Researcher: The surface this nanobody covers is largely acidic, and takes in both chain ends and nearby helices and strands of a halobacterial output domain-containing protein from Methanomicrobiales.

The target is: MPKLMKIDRDVQEAMKERVREVVTVDAPYERIREALWDLGFQAKEDKPALALWENPEYELFLMIHVNPETGLLQNYDVRTFEETEGYE

The starting nanobody is: EVQLVESGGGLVQPGGSLRLSCAASGFTVSSYSISWVRQAPGKGLEWIGRIFSLGSIRYNPSLKSLVTISRDNSKNTLYLQMNSLRAEDTATYYCARKVTKDSDDYYWGQGTTVTVSS

Computed backbone of the complex, before any changes:
């Protein structure tokens, strides 16, 4: 089977780096949300302490932990869709 | 043993809709990414979209407005909803899963044939 529609790994890695540039610990989450929208991410869960974003074009997930009292980012994790697969 | 079985194909008029099924056995559909692919007569393979383990979906941009992929984990089954069908959507439709993480080999179903004709 040809790998049509498979994301180029270099393109995917470049987008991960752009995410790391805009997602800054102790930054206001509202500004991070705007930057993620500009990069093409969509919020799947946007709860007071935990936000889950994805960008299907780049096959990326982004999990963000937010301090609900301050609105500042505590930490984040960016992963590819493939990293969640059941392969060994 | 891994098995994929497509069903739901048939004859449909232009402008119509059809839902295809991909029943999986030998693995849990929610643990792997699975693709829908089609092949029109005399043409090459065209990737329709892929549903990933966590439920996110990536579509072929040229087909995105016409199709919807979904999954029912309790039935270990994927679906492909197709709308506003045209003659060029006539094809055999397959679902496929990679054999291993790092290979280009796939498990394939036998396919189900959709014919769009007046």

Modeller: All structures and binding outcomes here are computed, not measured. Numbering is sequential along each chain, with no antibody scheme. The binder's CDR1 meets target E85 to Y87, CDR2 covers E54, E59 and F81, CDR3 reaches E82 and Y87, and the framework holds the target's N-terminus. Each variant is compared with the template, the best design so far.

Researcher: Evaluate S33D+A96P in the binder: better, worse or equivalent?

Modeller: A far worse binder, by prediction. S33 in CDR1 has a backbone hydrogen bond to target E85, while A96 in CDR3 has no steady contact. The variant cannot be placed reliably. Aspartate may repel E85, or proline may distort the loop.

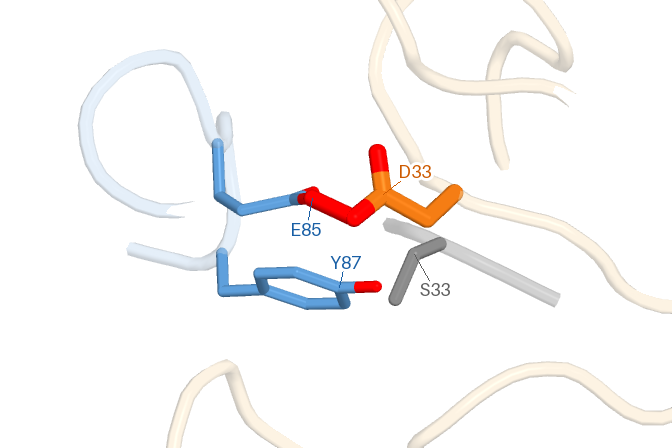
S33D near target E85 and Y87, with the old side chain gray, the new one orange and target residues blue. The close-ups each come from a single predicted structure, whose polar contacts are dashed; a bond that most other predictions lack is treated as absent in the text.

Researcher: Is S33D+F52I likely to hurt the interaction?

Modeller: Yes, the predicted loss is large. F52 in CDR2 normally rests against target E59 and F81, and no dependable arrangement emerges here. Both losses share D33, which casts suspicion on it without isolating it.

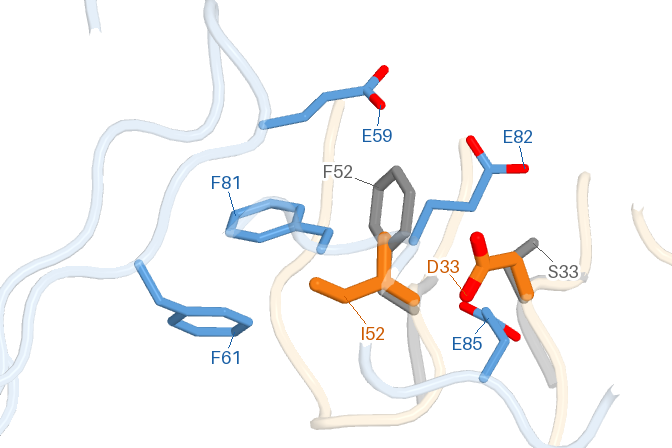
S33D+F52I laid onto the template's pose, with target E59, F61, F81, E82 and E85.

Researcher: Which way does affinity move with F52W+S56N?

Modeller: Predicted affinity stays about level. Tryptophan keeps the contacts with target E59 and F81, and asparagine, also in CDR2, bonds to E54 and touches F81 as serine does. Binder K98 loses its links to target E82 and Y87. The template stays.

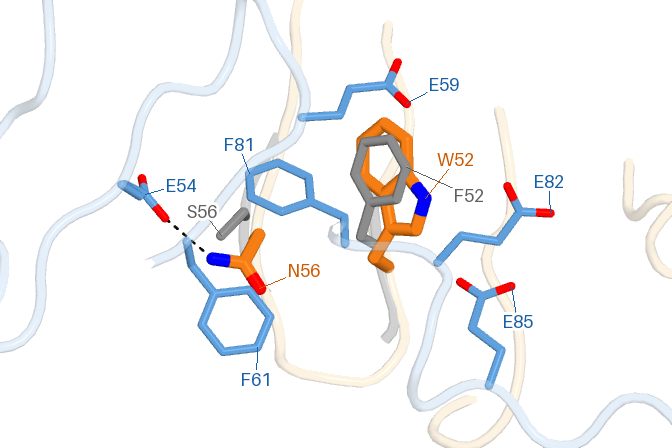
F52W+S56N beside target E54, E59 and F81.

Researcher: Consider F52V+T100K. Does it raise, lower or preserve binding?

Modeller: It roughly preserves modelled binding. Valine keeps target F81 but loses E59, and CDR3 position 100 only grazes the target either way. Gains elsewhere, including a salt bridge from binder D102 to target R9, may offset lost packing. Neither replacement is kept.

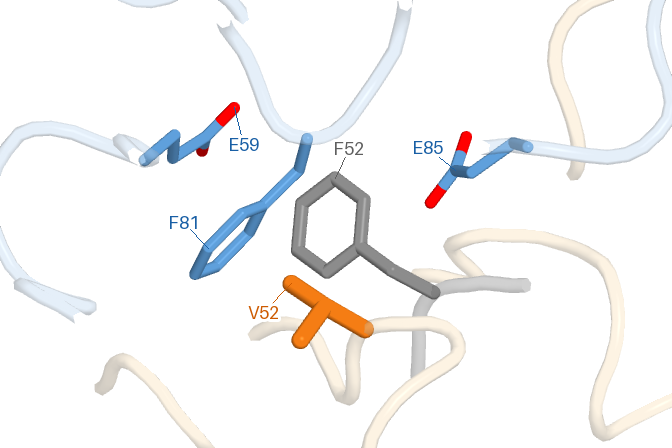
F52V beside target E59, F81 and E85.

Researcher: Is S33R+Y106R better, worse or equivalent?

Modeller: Worse, as computed. In the template, S33 bonds to target E85 and Y106 in CDR3 lies against target M1. The variant's placement is uncertain, but adding positive charge near an acidic surface is apparently not enough.

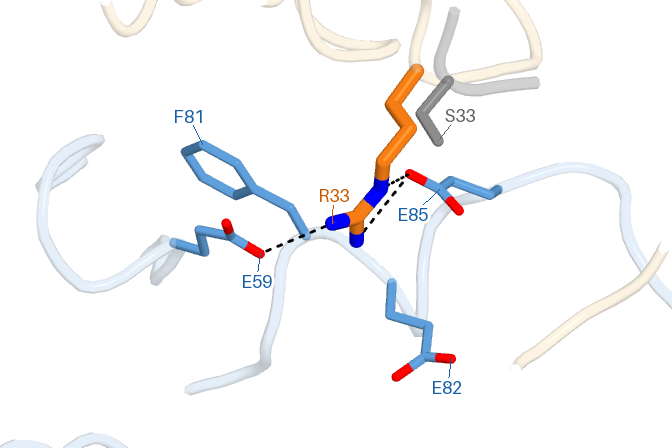
S33R near target E59, F81, E82 and E85.

Researcher: Would S33N+R58Q harm the interaction?

Modeller: Yes, it is expected to. Glutamine lacks the charge behind the salt bridge from R58, in CDR2, to target E59, and asparagine may crowd target E85. Without a trustworthy structure, both are inferences.

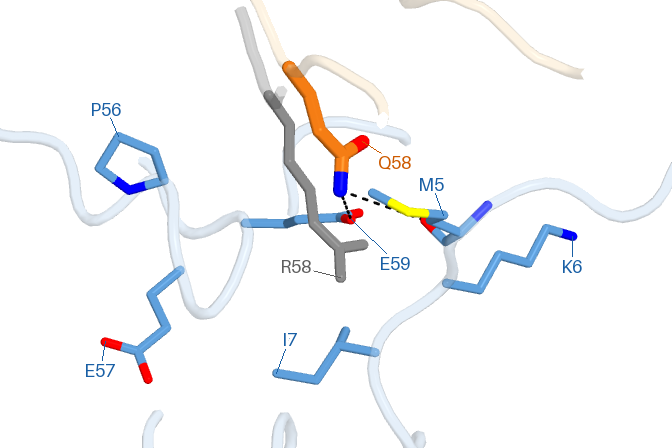
R58Q near target M5, P56, E57 and E59.

Researcher: Where does affinity go with Y32I+T100G?

Modeller: Upward in the prediction, so this becomes the template. I32 in CDR1 lies against target G86 and Y87 as tyrosine does, and G100 still only brushes Y87. Binder R50 gains a salt bridge with target E82, and R58 reaches E57 and the L4 backbone, though K98 loses its bond to Y87. The smaller side chains may let the loops settle differently, but neither earns the credit alone.

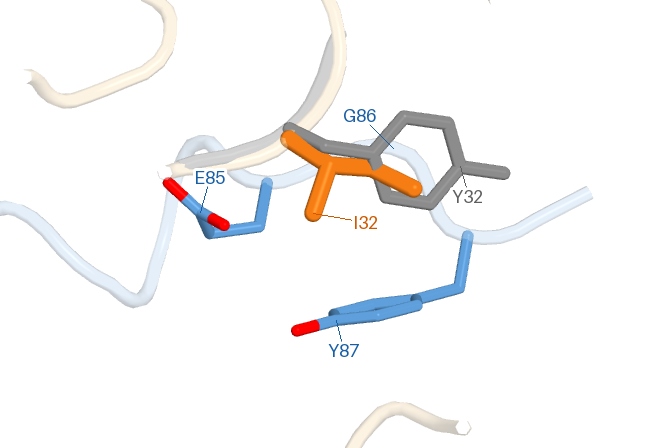
Y32I beside target E85, G86 and Y87.

Researcher: Does R58K+D104G raise, lower or preserve binding?

Modeller: It lowers predicted binding. Lysine keeps the salt bridge with target E59 but loses arginine's hydrogen bonds to the L4 and M5 backbone and its contact with P56 and E57. Arginine's broad, flat tip can serve more partners at once. Glycine in CDR3 also removes a salt bridge with target K6, so either replacement could be responsible.

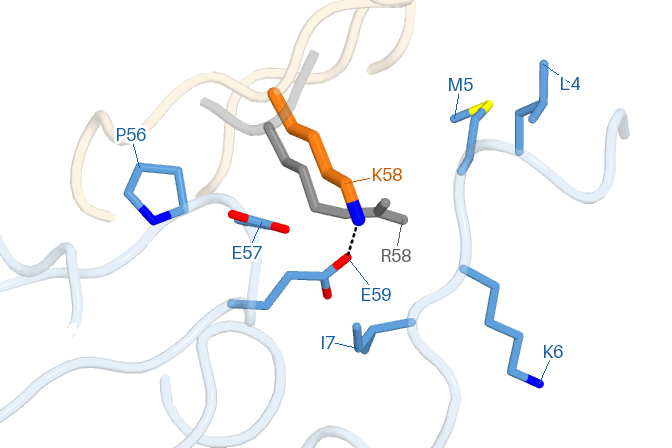
R58K among target L4, M5, P56, E57 and E59.

Researcher: Evaluate S33R+F52Y against the template.

Modeller: Far worse, the prediction says. S33's hydrogen bonds to target E85 and F52's packing against E59 and F81 give way to no credible complex. Arginine may be too bulky here, though tyrosine could contribute.

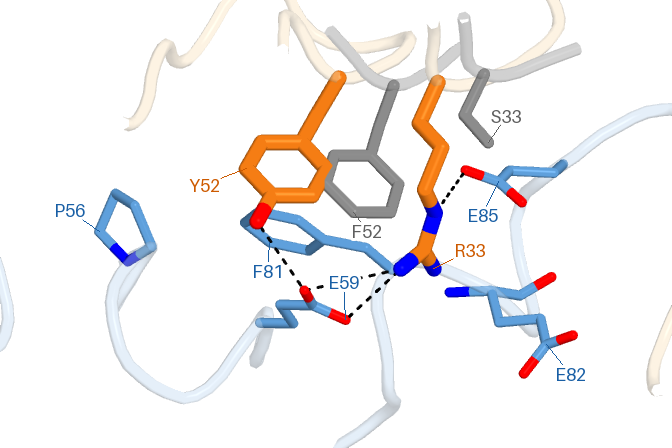
S33R+F52Y near target E59, F81 and E85.

Researcher: Is L54W+G100M likely to weaken the interaction?

Modeller: Yes, severely in the model. L54 in CDR2 lightly touches target F61 and T84, and G100 skims Y87. The new contacts are unresolved, but light contact need not mean there is room for larger side chains.

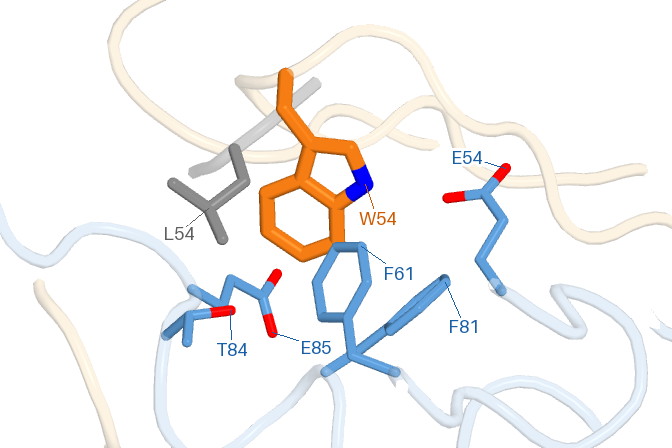
L54W near target F61, F81 and T84.

Researcher: In which direction does F52L+G100A move affinity?

Modeller: Downward, as modelled. Leucine retains target E59 and F81 and adds P56, while alanine stays marginal at Y87. Binder R50 trades its salt bridge with target E82 for a bond to the M5 backbone, among other shifts. These mixed changes don't clearly explain the decline.

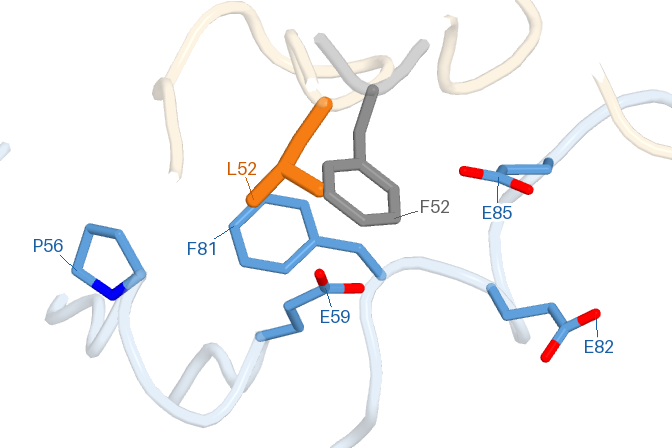
F52L beside target P56, E59 and F81.

Researcher: Consider I32K+D104I. What happens to binding?

Modeller: Predicted binding falls sharply, and the variant finds no reliable position. Lysine puts a charge where I32 meets target G86 and Y87, and isoleucine cannot reproduce D104's salt bridge with target K6. Both variants lacking D104 lose ground, which suggests that bridge matters.

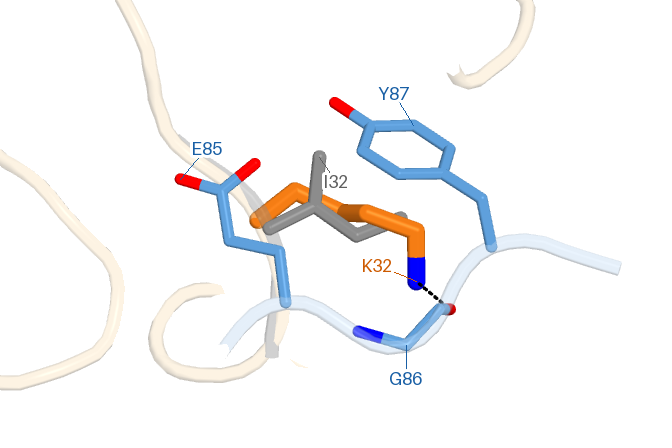
I32K near target E85, G86 and Y87.

Researcher: Does I32Y+K101I make a better, worse or equivalent binder?

Modeller: A worse one, computationally. The restored tyrosine adds a hydrogen bond to the target G86 backbone, and I101 in CDR3 touches E82 as well as the Y87 that lysine meets. However, binder R50 loses its E82 bridge. That, and losing a positive charge beside the target's acids, may outweigh the additions.

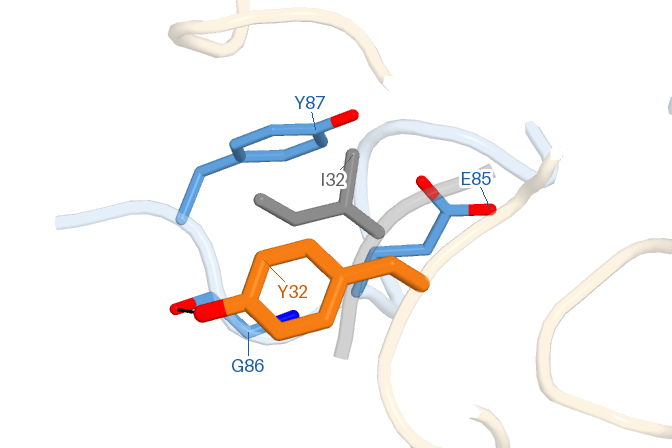
I32Y beside target E85, G86 and Y87.

Researcher: Is the interaction likely to suffer with I32Y+F52Y?

Modeller: Yes, a large loss is predicted. The template's packing against target G86, Y87, E59 and F81 has no reliable counterpart here. Other designs with Y32 do settle on the target, so suspicion falls on Y52 or the pairing. Since tryptophan is tolerated at 52 earlier, the hydroxyl seems a likelier problem than size.

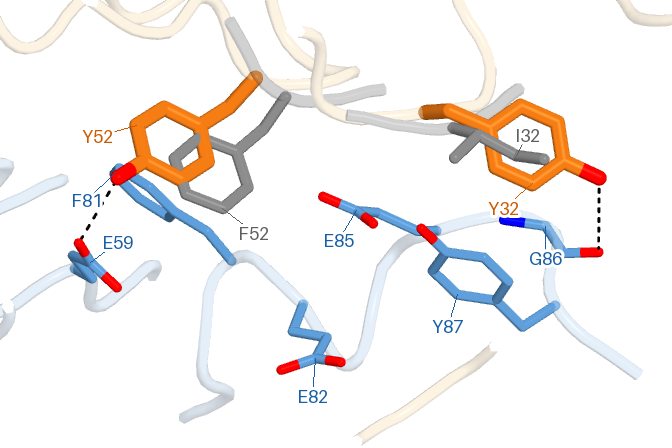
I32Y+F52Y near target E59, F81, G86 and Y87.

Researcher: Which way does S33G+K101R take affinity?

Modeller: Up, by prediction, and both replacements join the template. Glycine gives up serine's side-chain bond to target E85 but keeps the backbone one. Arginine retains contact with Y87 and adds hydrogen bonds to the E82 and E85 backbone. Binder R50 switches its salt bridge from E82 to E85 and bonds to Y87. Glycine may make room while arginine fastens the target's tail, but their effects are not separated.

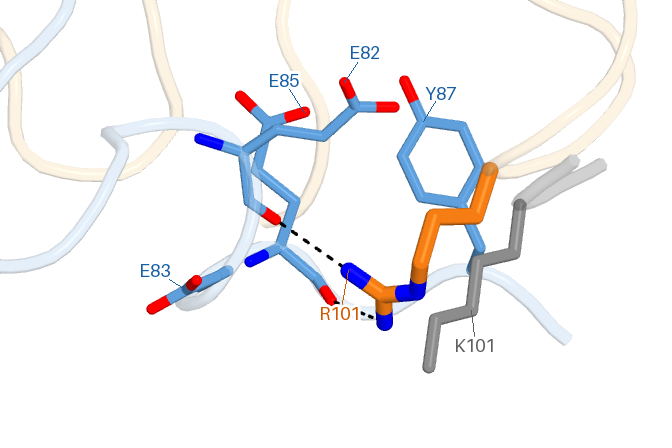
K101R beside target E82, E83, E85 and Y87.

Researcher: Does T28S+I34V raise, lower or preserve binding?

Modeller: It raises computed binding and becomes the template. Neither CDR1 position touches the target steadily, before or after, so the effect is presumably indirect. Binder R50 regains target E82, F52 gains contact with E85, and S53 exchanges a hydrogen bond to T84 for one to E85.

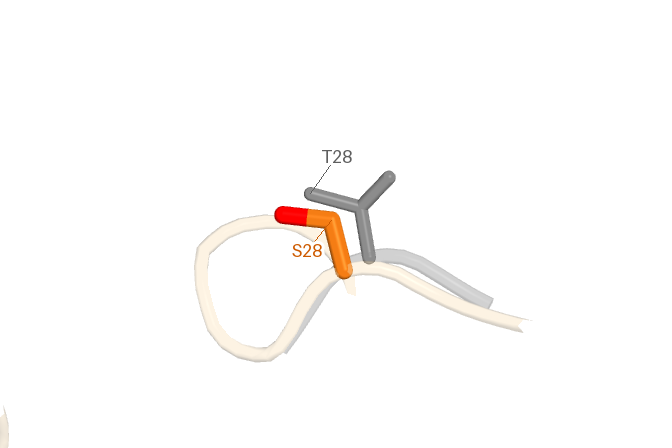
T28S, with no target residue close enough to draw.

Researcher: Evaluate S56H+R97W: better, worse or equivalent?

Modeller: Far worse in the prediction, with no convincing placement. In the template, S56 bonds to target E54 and touches F81, while R97 in CDR3 hardly reaches Y87. Histidine may fit poorly where serine and asparagine both fit, or tryptophan may disturb CDR3.

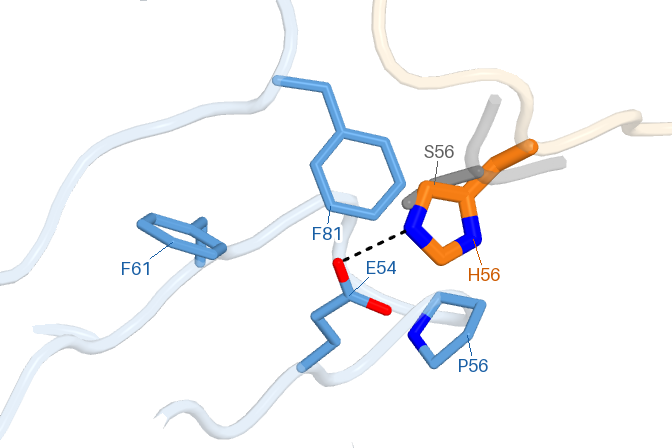
S56H near target E54, P56, F61 and F81.

Researcher: Which design is best overall?

Modeller: The one carrying T28S+Y32I+S33G+I34V+T100G+K101R. It is predicted to bind far better than the start, with moderate confidence in the modelled interface.

Its sequence is: EVQLVESGGGLVQPGGSLRLSCAASGFSVSSIGVSWVRQAPGKGLEWIGRIFSLGSIRYNPSLKSLVTISRDNSKNTLYLQMNSLRAEDTATYYCARKVGRDSDDYYWGQGTTVTVSS

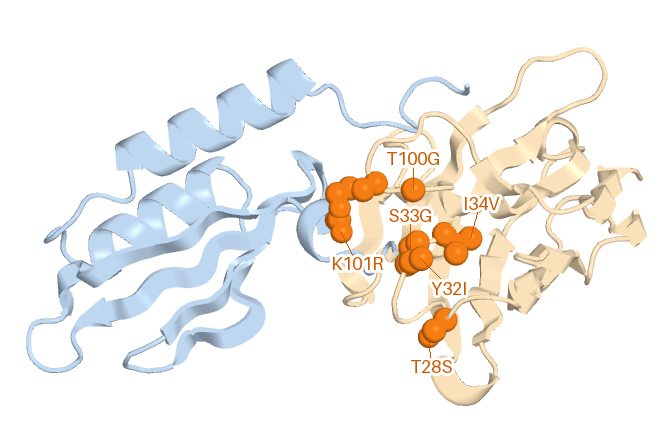
The final complex, target pale blue and binder pale orange, with side chains that differ from the start as orange spheres.

Researcher: What does this target want from a binder?

Modeller: The predictions favor arginines that make several contacts: binder R50 with target E82, E85 and Y87, R58 with E59 and the N-terminal backbone, and R101 with the E82 and E85 backbone. Binder K98 and D104 add salt bridges to target E82 and K6, and the small polar S53 and S56 bond to E85 and E54.

They also favor hydrophobic packing, with binder I32 against target G86 and Y87, F52 against F81, L54 against F61, and V37, L45, W47 and Y106 around the N-terminus. Position 33 does best small, and the best design has glycine at 100.

They disfavor variants with larger residues at 33, tyrosine at 52, added bulk at both 54 and 100 or at both 56 and 97, or the loss of R58 or D104. Because the replacements come in pairs, each single-position preference remains an inference.